# Fitting an antibody Fv to a molybdopterin synthase subunit

The binder covers a patch of strands bearing nonpolar side chains, together with neighbouring loops and the C-terminal tail. This surface belongs to the molybdopterin synthase sulfur carrier subunit from Laurasiatheria. All structures and outcomes here are computed, and none is measured.

Target: MVPRCQVEVLYFAKSAEITGIRSETISVPQEIKALQLWNEIETRHPRLADVRNQVIFAVRQEYVELGDQLLLLQSGDEIAIIPPISGG

Starting Fv: VH: QVQLVQSGAEVKETGESLNISCKVSGNSSTNYWISWVRQMPGNGLEWMGRIYLGDSDTNYRPSFQGHVTISADKSTSTAYLQWRSLKASDTAMYYCARGEGSDSDGYGGYDPLIIWGQGTMVTVSS VL: EIVMTQSPLTLPVTPGAPASISCRSSQSFKSKIGALFFDWYLQKPGQSPQLLIYLIKIRFSGVPDRFSGSGSGTDFTLKISRVEAEDVGVYYCMQEDEYSDFGQGTRLEIK

A model of the two together, with the target as the first chain:
């Protein structure tokens, strides 16, 4: 059984509007694929599917593509959901 | 198209008060921050502070707190930078700038400055 | 308060040559995610500043792909792969945390 940790998810711009919050703490497996981590977050906020193909996904200040990349997380790690900035 | 239109150039004497403005046109939202940035003659950019138009939440760089007042009127989408008593060292170009709209509480709230006003030149003679 | 130190302060470049500008912060950000809140601005002669790069390496709309940003921690770099005449101006890094802190600027000149 993979140990779990408590991570902080930060929502910016459109993603904050979709979720109605700027941040939350969630429990996730310490060892998790990037896409699976996104799916955990999307399950909590289904309308995030609307921006899935547009957002920048970052873990501990590093940009991460949504795919099979394996992440090793620790409690207190920050996950950022960042839609691209649009002009005007 | 969103634009920031600043009030015109000012020539003042030390000790006088001043209020310069930054009006947002082409936008119906008040959910964004307006920052004020000073550029003294021949010098770089200095961030002075910002205000959230939606609720007037205000952040100041400590060196400017108490010397200037940042305020807003959300009914006219206008931010203000105000001095009660100008100093000669206040001679500078003053820019307003805003980012893309986001929520006010700003914890980890990142809002790069994508739209800039044309600047207001303030000249203060002693 | 964080001090952002740019180098060089003046950068003369032959047209078509690459250019590189460094920016170093005096300390780590208050939060891990705050280190992502780093931007580059350009002020062309006689103009207001304009955003070039946000979140360390994301080009703002309309910025040519010859501009790239990189960095982590306290060390950040802006690169121009082939400098053109229109790139002349003063480049500022900026970090957003409790306060926004600009670097002192790097003046890019054509020689």
């Amino acid at each position: 059984m993979v140990p779990r940790c408590q991570v902080e998810v930060l929502y910016f711009a459109k993603s904050a509007e979709i979720t109605g919050i700027r941040s939350e703490t969630i429990s996730v497996p310490q060892e998790i694929k990037a896409l699976q981590l996104w799916n955990e977050i999307e399950t909590r906020h289904p309308r995030l599917a609307d921006v899935r193909n547009q957002v920048i996904f970052a873990v501990r200040q590093e940009y991460v593509e949504l795919g099979d990349q394996l992440l090793l997380l620790q409690s207190g790690d920050e996950i950022a959901i960042i839609p691209p900035i649009s002009g005007g | 198209q969103v634009q920031l239109v600043q009030s015109g150039a000012e020539v003042k004497e030390t000790g006088e008060s001043l209020n310069i403005s930054c009006k947002v046109s082409g936008n119906s939202s008040t959910n964004y921050w307006i920052s004020w940035v000073r550029q003294m003659p021949g010098n770089g950019l200095e961030w002075m502070g910002r205000i959230y138009l939606g609720d007037s939440d205000t952040n100041y760089r400590p060196s400017f707190q108490g010397h200037v007042t940042i305020s807003a009127d959300k009914s006219t989408s206008t931010a203000y930078l105000q001095w009660r008593s100008l100093k000669a060292s206040d001679t500078a170009m003053y820019y307003c700038a805003r980012g893309e709209g986001s929520d006010s509480d700003g914890y980890g709230g990142y809002d790069p400055l994508i739209i800039w006003g044309q600047g207001t030149m303030v000249t203060v003679s002693s | 308060e964080i001090v952002m130190t740019q180098s060089p302060l003046t950068l003369p470049v032959t047209p078509g040559a690459p250019a590189s500008i460094s920016c170093r912060s005096s300390q780590s950000f208050k939060s891990k995610i705050g280190a992502l809140f780093f931007d580059w601005y350009l002020q062309k002669p006689g103009q207001s500043p304009q955003l070039l790069i946000y979140l360390i390496k994301i080009r703002f709309s309309g910025v040519p792909d010859r501009f790239s940003g990189s960095g982590s921690g306290t060390d950040f770099t802006l690169k121009i792969s082939r400098v053109e005449a229109e790139d002349v101006g003063v480049y500022y890094c900026m970090q957003e945390d409790e306060y926004s802190d600009f670097g002192q600027g790097t003046r890019l000149e054509i020689k």

Numbering is sequential along each chain, rather than following an antibody scheme. Binder residues carry VH or VL, and all others are the target's. Each design is built from and compared with the current lead, initially the starting Fv, and its replacements carry forward only if it takes over.

## 1. VH E100->L

Problem: In CDR-H3, VH E100 lies against target S86 and hydrogen-bonds to it. What does leucine do here?

Solution: The prediction is essentially unchanged, so the current lead stays. Leucine rests on I85 and the binder shifts, perhaps trading polar contact for comparable nonpolar contact.

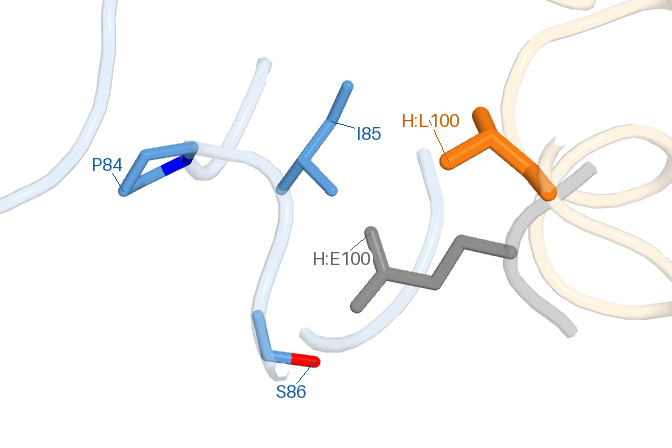
VH E100->L near target P84, I85 and S86, with the old side chain gray, the new one orange and target residues blue. The close-ups each come from a single predicted structure, whose polar contacts are dashed; the description keeps to bonds found in a majority of the models.

## 2. VL L55->I

Problem: VL L55 in CDR-L2 touches target I82, and its backbone hydrogen-bonds to Y63. How does its isomer compare?

Solution: It is a predicted draw. In a shifted pose, isoleucine keeps I82 and reaches I56 but drops the Y63 bond, changes that may cancel.

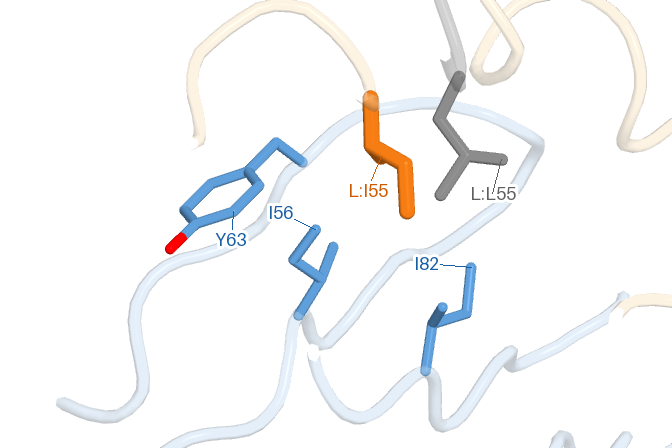
VL L55->I near target I56, Y63 and I82.

## 3. VL A35->V

Problem: VL A35 in CDR-L1 only grazes target Q61. What follows from a valine?

Solution: A predicted loss follows, and the complex cannot be modelled reliably. The branched side chain may crowd the loop, but there are no dependable contacts to show this.

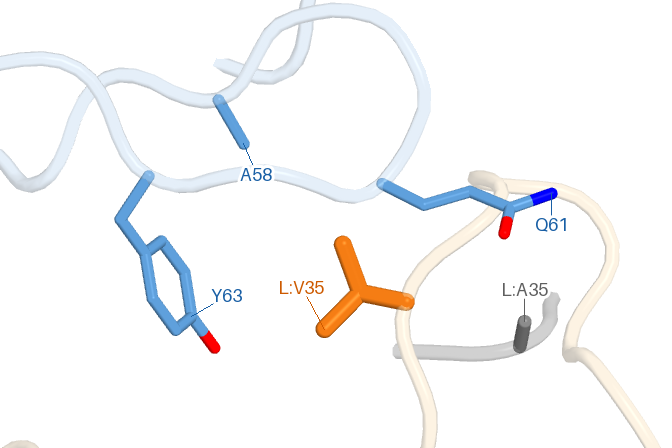
VL A35->V near target A58, Q61 and Y63.

## 4. VH E100->I

Problem: How does isoleucine fare in place of VH E100, the hydrogen-bonding partner of target S86?

Solution: The prediction stays about level. Isoleucine meets I85 as the binder moves, bringing VH G106 and VH Y107 to A13 while VH D103 leaves R22. As with leucine, new contacts seem to offset old ones.

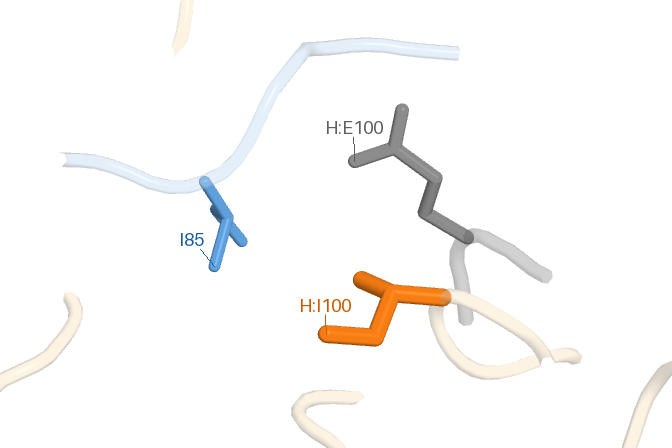
VH E100->I near target I85, with the old binder overlaid on the new pose.

## 5. VL S31->Y

Problem: VL S31 in CDR-L1 brushes target Q61 and E78. What happens with tyrosine?

Solution: The design makes a predicted gain and becomes the current lead. The contacts do not explain why: tyrosine finds no consistent partner, and the salt bridge from VH D103 to R22 disappears.

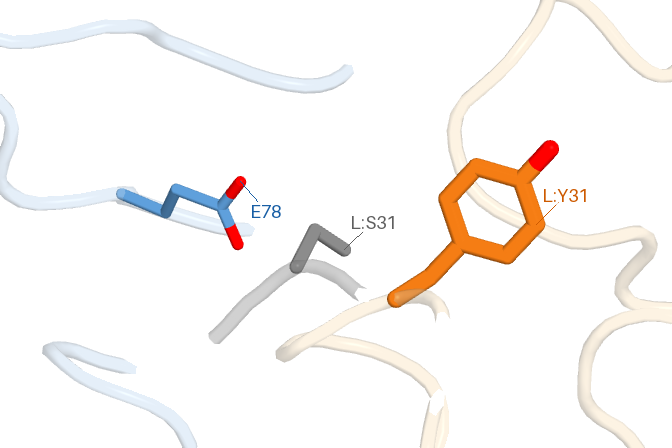
VL S31->Y near target E78.

## 6. VL F37->T

Problem: The ring of VL F37 in CDR-L1 rests against target F12. What is the effect of threonine?

Solution: The result is a predicted loss. Threonine makes no lasting contact, the binder shifts, and nearby loop residues let go of L10 and Q61. A short, polar side chain probably cannot cover F12 as a ring does.

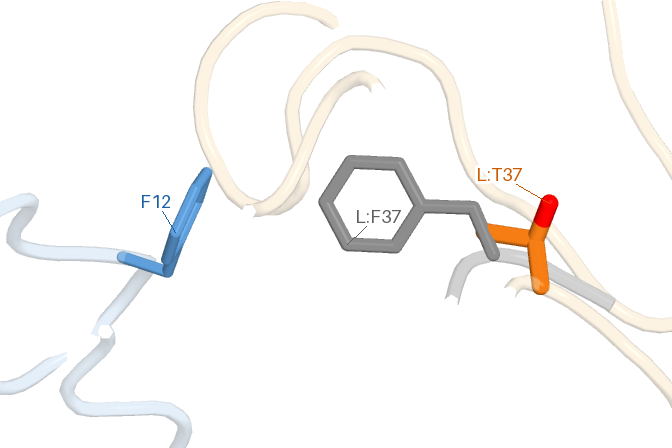
VL F37->T near target F12.

## 7. VL I58->F

Problem: VL I58 in CDR-L2 leans on target I56. How does phenylalanine compare?

Solution: A predicted gain makes this the current lead. Phenylalanine keeps I56 and adds Y63, suggesting that a broad ring spans this aliphatic and aromatic pair better than isoleucine does.

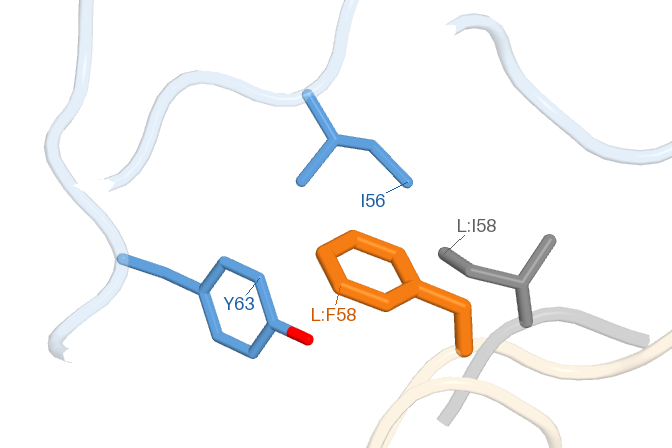
VL I58->F near target I56 and Y63.

## 8. VL G34->L/L55->W/I56->K

Problem: VL G34 has no regular partner, VL L55 touches target I82 and bonds to Y63 through its backbone, and VL I56 skims Y63. What do leucine, tryptophan and lysine do in their respective places?

Solution: They bring a large predicted gain and form the new current lead. VL L34 covers L10 and F12, while VL W55 spans I56, I82 and I85 and keeps the Y63 bond. VL K56 forms a salt bridge with E62 and bonds to the Q61 backbone. The binder also resettles, placing VH Y110 against F12 and A13. Wider nonpolar coverage and charge pairing probably help, but no replacement can be credited alone.

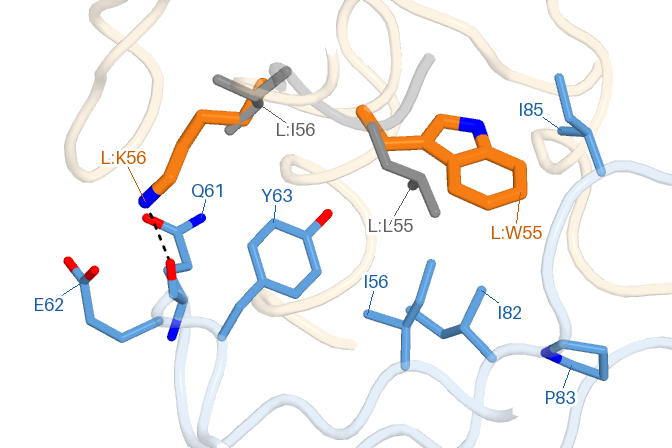
VL L55->W/I56->K near target I56, Q61, E62, Y63, I82 and I85.

## 9. VH Y107->I and VL Y31->I/S61->G

Problem: VH Y107 in CDR-H3 touches target L10, F12 and R22, bonding to the R22 backbone. VL Y31 now lies against E8, L10 and E78 and hydrogen-bonds to S23, while VL S61 has no stable partner. What if both tyrosines become isoleucine and the serine becomes glycine?

Solution: The predicted loss is large. VH I107 keeps only F12, and neither new VL residue engages the target. Removing rings and hydroxyls is a likely cause, though each replacement's share is unknown.

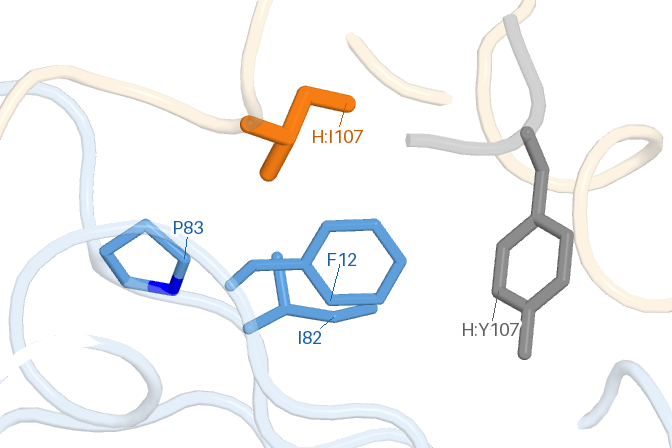
VH Y107->I near target F12, I82 and P83, with the old binder overlaid on the new pose.

## 10. VL Y31->M

Problem: VL Y31 contacts target E8, L10, S23 and E78. What does methionine do there?

Solution: This replacement alone gives a large predicted loss. Methionine holds none of those partners, and the backbone bonds of VL K32 also go. A flexible chain apparently cannot substitute for a flat ring tipped with a hydroxyl.

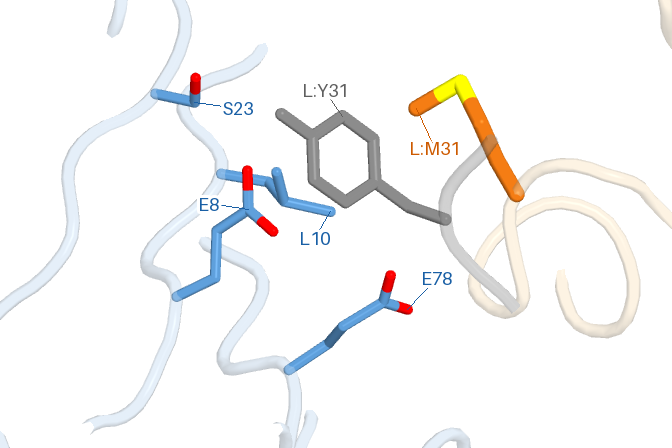
VL Y31->M near target E8, L10, S23 and E78.

## 11. VL A35->P/L36->R/S61->N

Problem: VL A35 lightly touches target Q61, VL L36 sits against Q61 and Y63, and VL S61 lacks a consistent partner. How do proline, arginine and asparagine fare in these positions?

Solution: The design suffers a large predicted loss, with no trustworthy placement on the target. Proline may distort CDR-L1, or arginine may fit poorly at the leucine's site, but the effects cannot be separated.

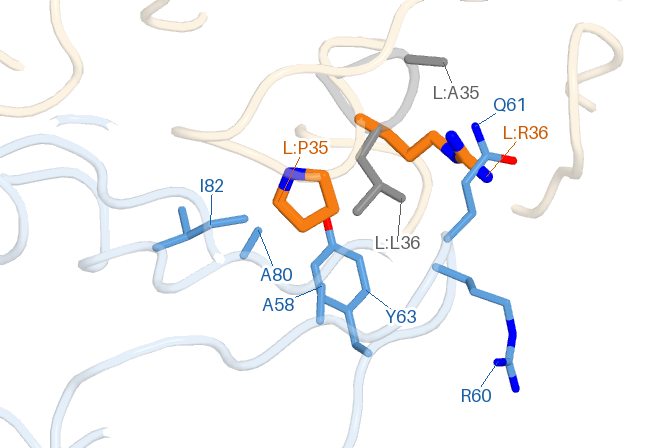
VL A35->P/L36->R overlaid on the earlier design's pose, near target A58, R60, Q61 and Y63.

## 12. VL K32->A

Problem: VL K32 in CDR-L1 hydrogen-bonds to target Q61 and E78 through its backbone. What happens when it is trimmed to alanine?

Solution: Trimming yields a predicted loss. The E78 bond survives but the Q61 bond does not, and VH Y110 leaves A13 and I82. The lysine side chain may help position the loop indirectly.

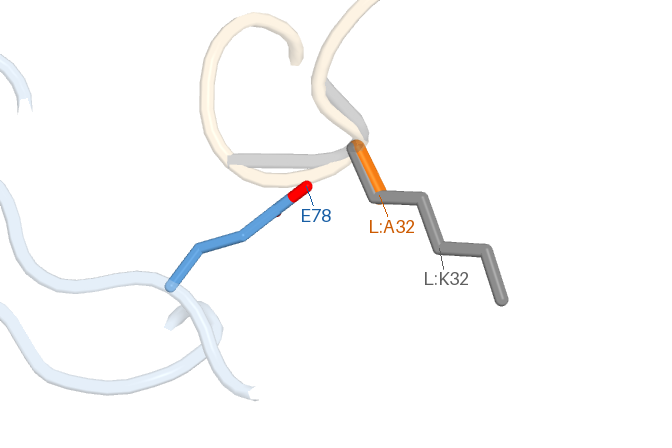
VL K32->A near target E78.

## 13. VH E100->Y/D105->Y and VL S61->T

Problem: VH E100 touches target I85 and bonds to S86, VH D105 forms a salt bridge and a backbone bond with R22, and VL S61 makes no regular contact. What comes of two tyrosines and a threonine?

Solution: Together they produce a predicted loss. VH Y100 lies along I85, S86 and G87, bonding to the G87 backbone, VH Y105 moves to A16 and E17, and VL T61 stays unengaged. VH D103 also releases R22, so lost charge pairing may outweigh the added surface.

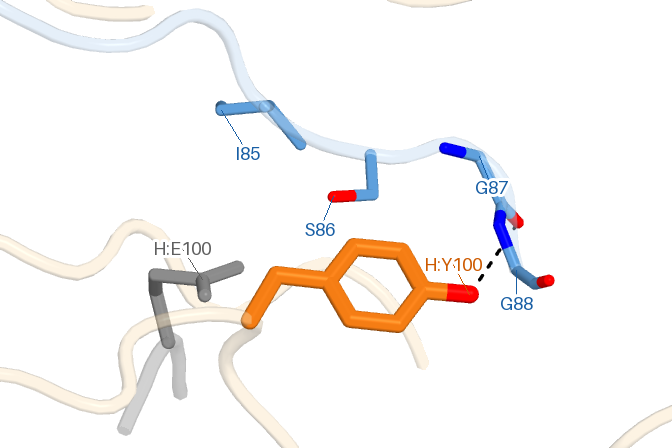
VH E100->Y near target I85, S86, G87 and G88.

## 14. VH S102->K and VL Y31->R/I33->R

Problem: VH S102 grazes target A13, and VL Y31 contacts E8, L10, S23 and E78. VL I33 nestles among A58, R60, E78, I79 and A80, with a backbone bond to E78. How does the interface respond to a lysine and two arginines?

Solution: A large predicted loss results. The binder moves, and none of the new residues keeps a partner. Despite the nearby glutamates, long charged chains probably fit these partly nonpolar sites badly, although the design isolates no single cause.

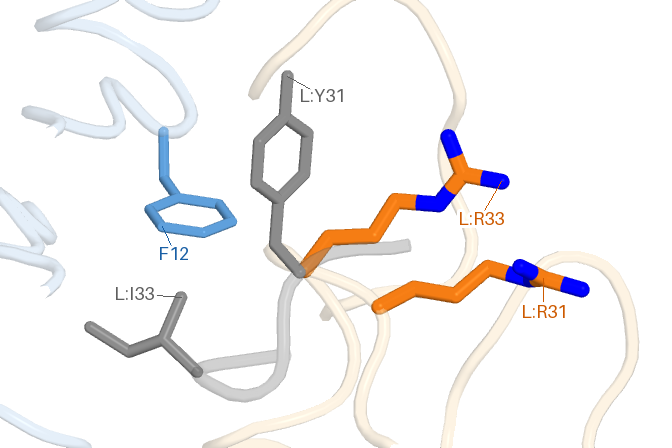
VL Y31->R/I33->R near target F12, with the old binder overlaid on the new pose.

## 15. VL Y31->S

Problem: VL Y31 rests on target E8, L10 and E78 and bonds to S23. What does restoring the original serine do?

Solution: Reversion causes a large predicted loss. Serine hydrogen-bonds to E78 but misses the other partners, and VL I33 slips off A58. A hydroxyl seems insufficient without the ring's reach and surface.

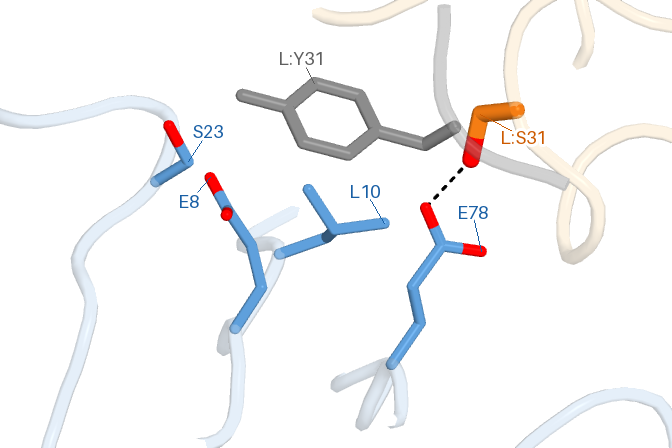
VL Y31->S near target E8, L10, S23 and E78.

## 16. VH I114->E and VL L36->I/F58->L

Problem: VH I114 skims target I85 and G87, VL L36 touches Q61 and Y63, and VL F58 spans I56 and Y63. What do glutamate, isoleucine and leucine change?

Solution: The combination gives a predicted loss. VH E114 meets I85 and VL I36 keeps the same partners, but VL L58 loses I56. VH D103 also leaves R22 and sits near the like-charged E17. Reduced coverage and repulsion may both contribute.

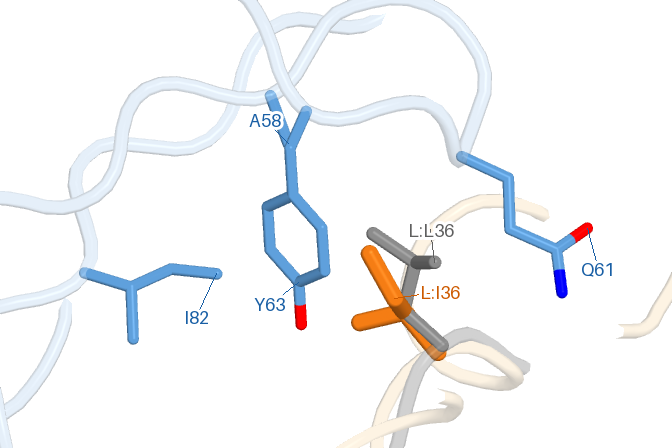
VL L36->I near target A58, Q61, Y63 and I82.

## 17. VL I33->D

Problem: VL I33 sits among target A58, R60, E78, I79 and A80. How does aspartate fare there?

Solution: The predicted loss is large, and no dependable arrangement of the complex emerges. Although R60 is close, burying a charge among nonpolar residues and beside E78 is probably costly.

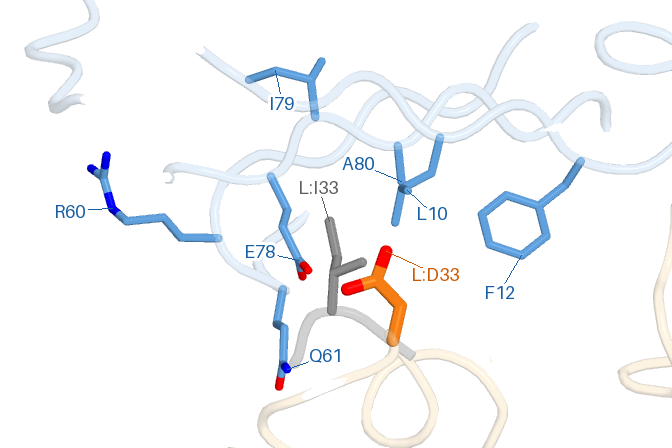
VL I33->D near target L10, F12, R60, E78, I79 and A80.

## 18. VL F37->L

Problem: VL F37 now touches both target F12 and I82. What is the effect of leucine?

Solution: It brings a large predicted loss. Leucine keeps F12 but misses I82, and the bonds from VH E100 to S86 vanish. Taken with the threonine result, this suggests that the ring's size and shape matter beyond simple hydrophobicity.

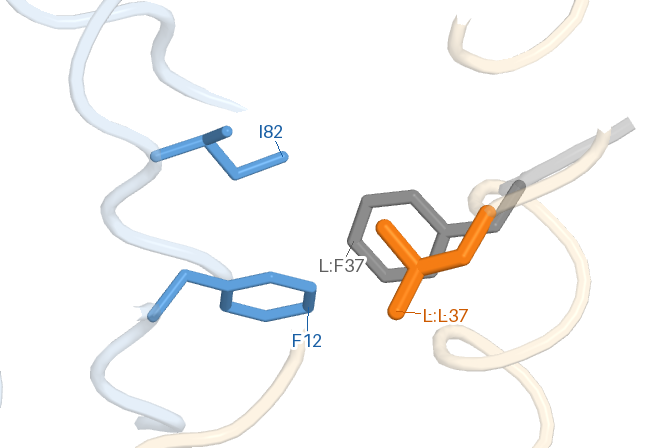
VL F37->L near target F12 and I82.

## The final design and what the target wants

The best design is design 8, which carries VL S31->Y/G34->L/L55->W/I56->K/I58->F with VH unchanged. It shows a large predicted gain over the start, and its interface is modelled with confidence.

Final Fv: VH: QVQLVQSGAEVKETGESLNISCKVSGNSSTNYWISWVRQMPGNGLEWMGRIYLGDSDTNYRPSFQGHVTISADKSTSTAYLQWRSLKASDTAMYYCARGEGSDSDGYGGYDPLIIWGQGTMVTVSS VL: EIVMTQSPLTLPVTPGAPASISCRSSQSFKYKILALFFDWYLQKPGQSPQLLIYWKKFRFSGVPDRFSGSGSGTDFTLKISRVEAEDVGVYYCMQEDEYSDFGQGTRLEIK

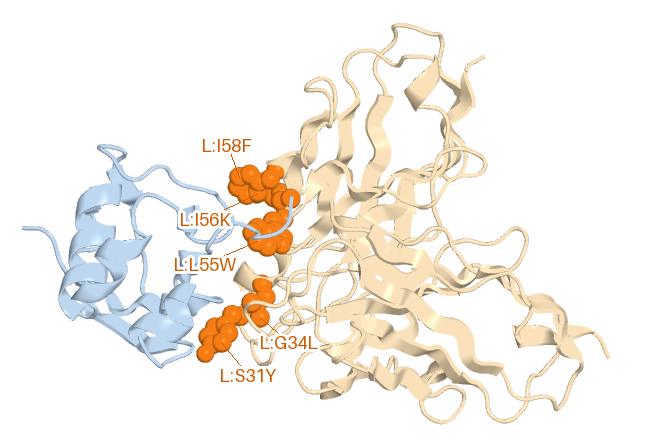
The whole final complex, with the target pale blue, the binder pale orange and side chains that differ from the start as orange spheres.

The predictions favor broad coverage of the target's nonpolar strand residues. Single replacements support VL Y31 beside E8, L10, S23 and E78, VL F37 across F12 and I82, and VL F58 across I56 and Y63. They also favor nonpolar VL I33 near A58 and A80, small VL A35, and lysine over alanine at VL 32.

VL L34 over L10 and F12, VL W55 over I56, I82 and I85, and VL K56 opposite E62 are supported only as a group. In the modelled complex, VH Y107 and VH Y110 add aromatic cover around F12, while VH D103 and VH D105 pair with R22. VH E100 bonds to S86, though the starting design tolerates leucine or isoleucine there.

The predictions argue against giving up the rings at VL 31 and VL 37, putting charge at VL 33, or enlarging VL 35, even where the replacement seems chemically mild.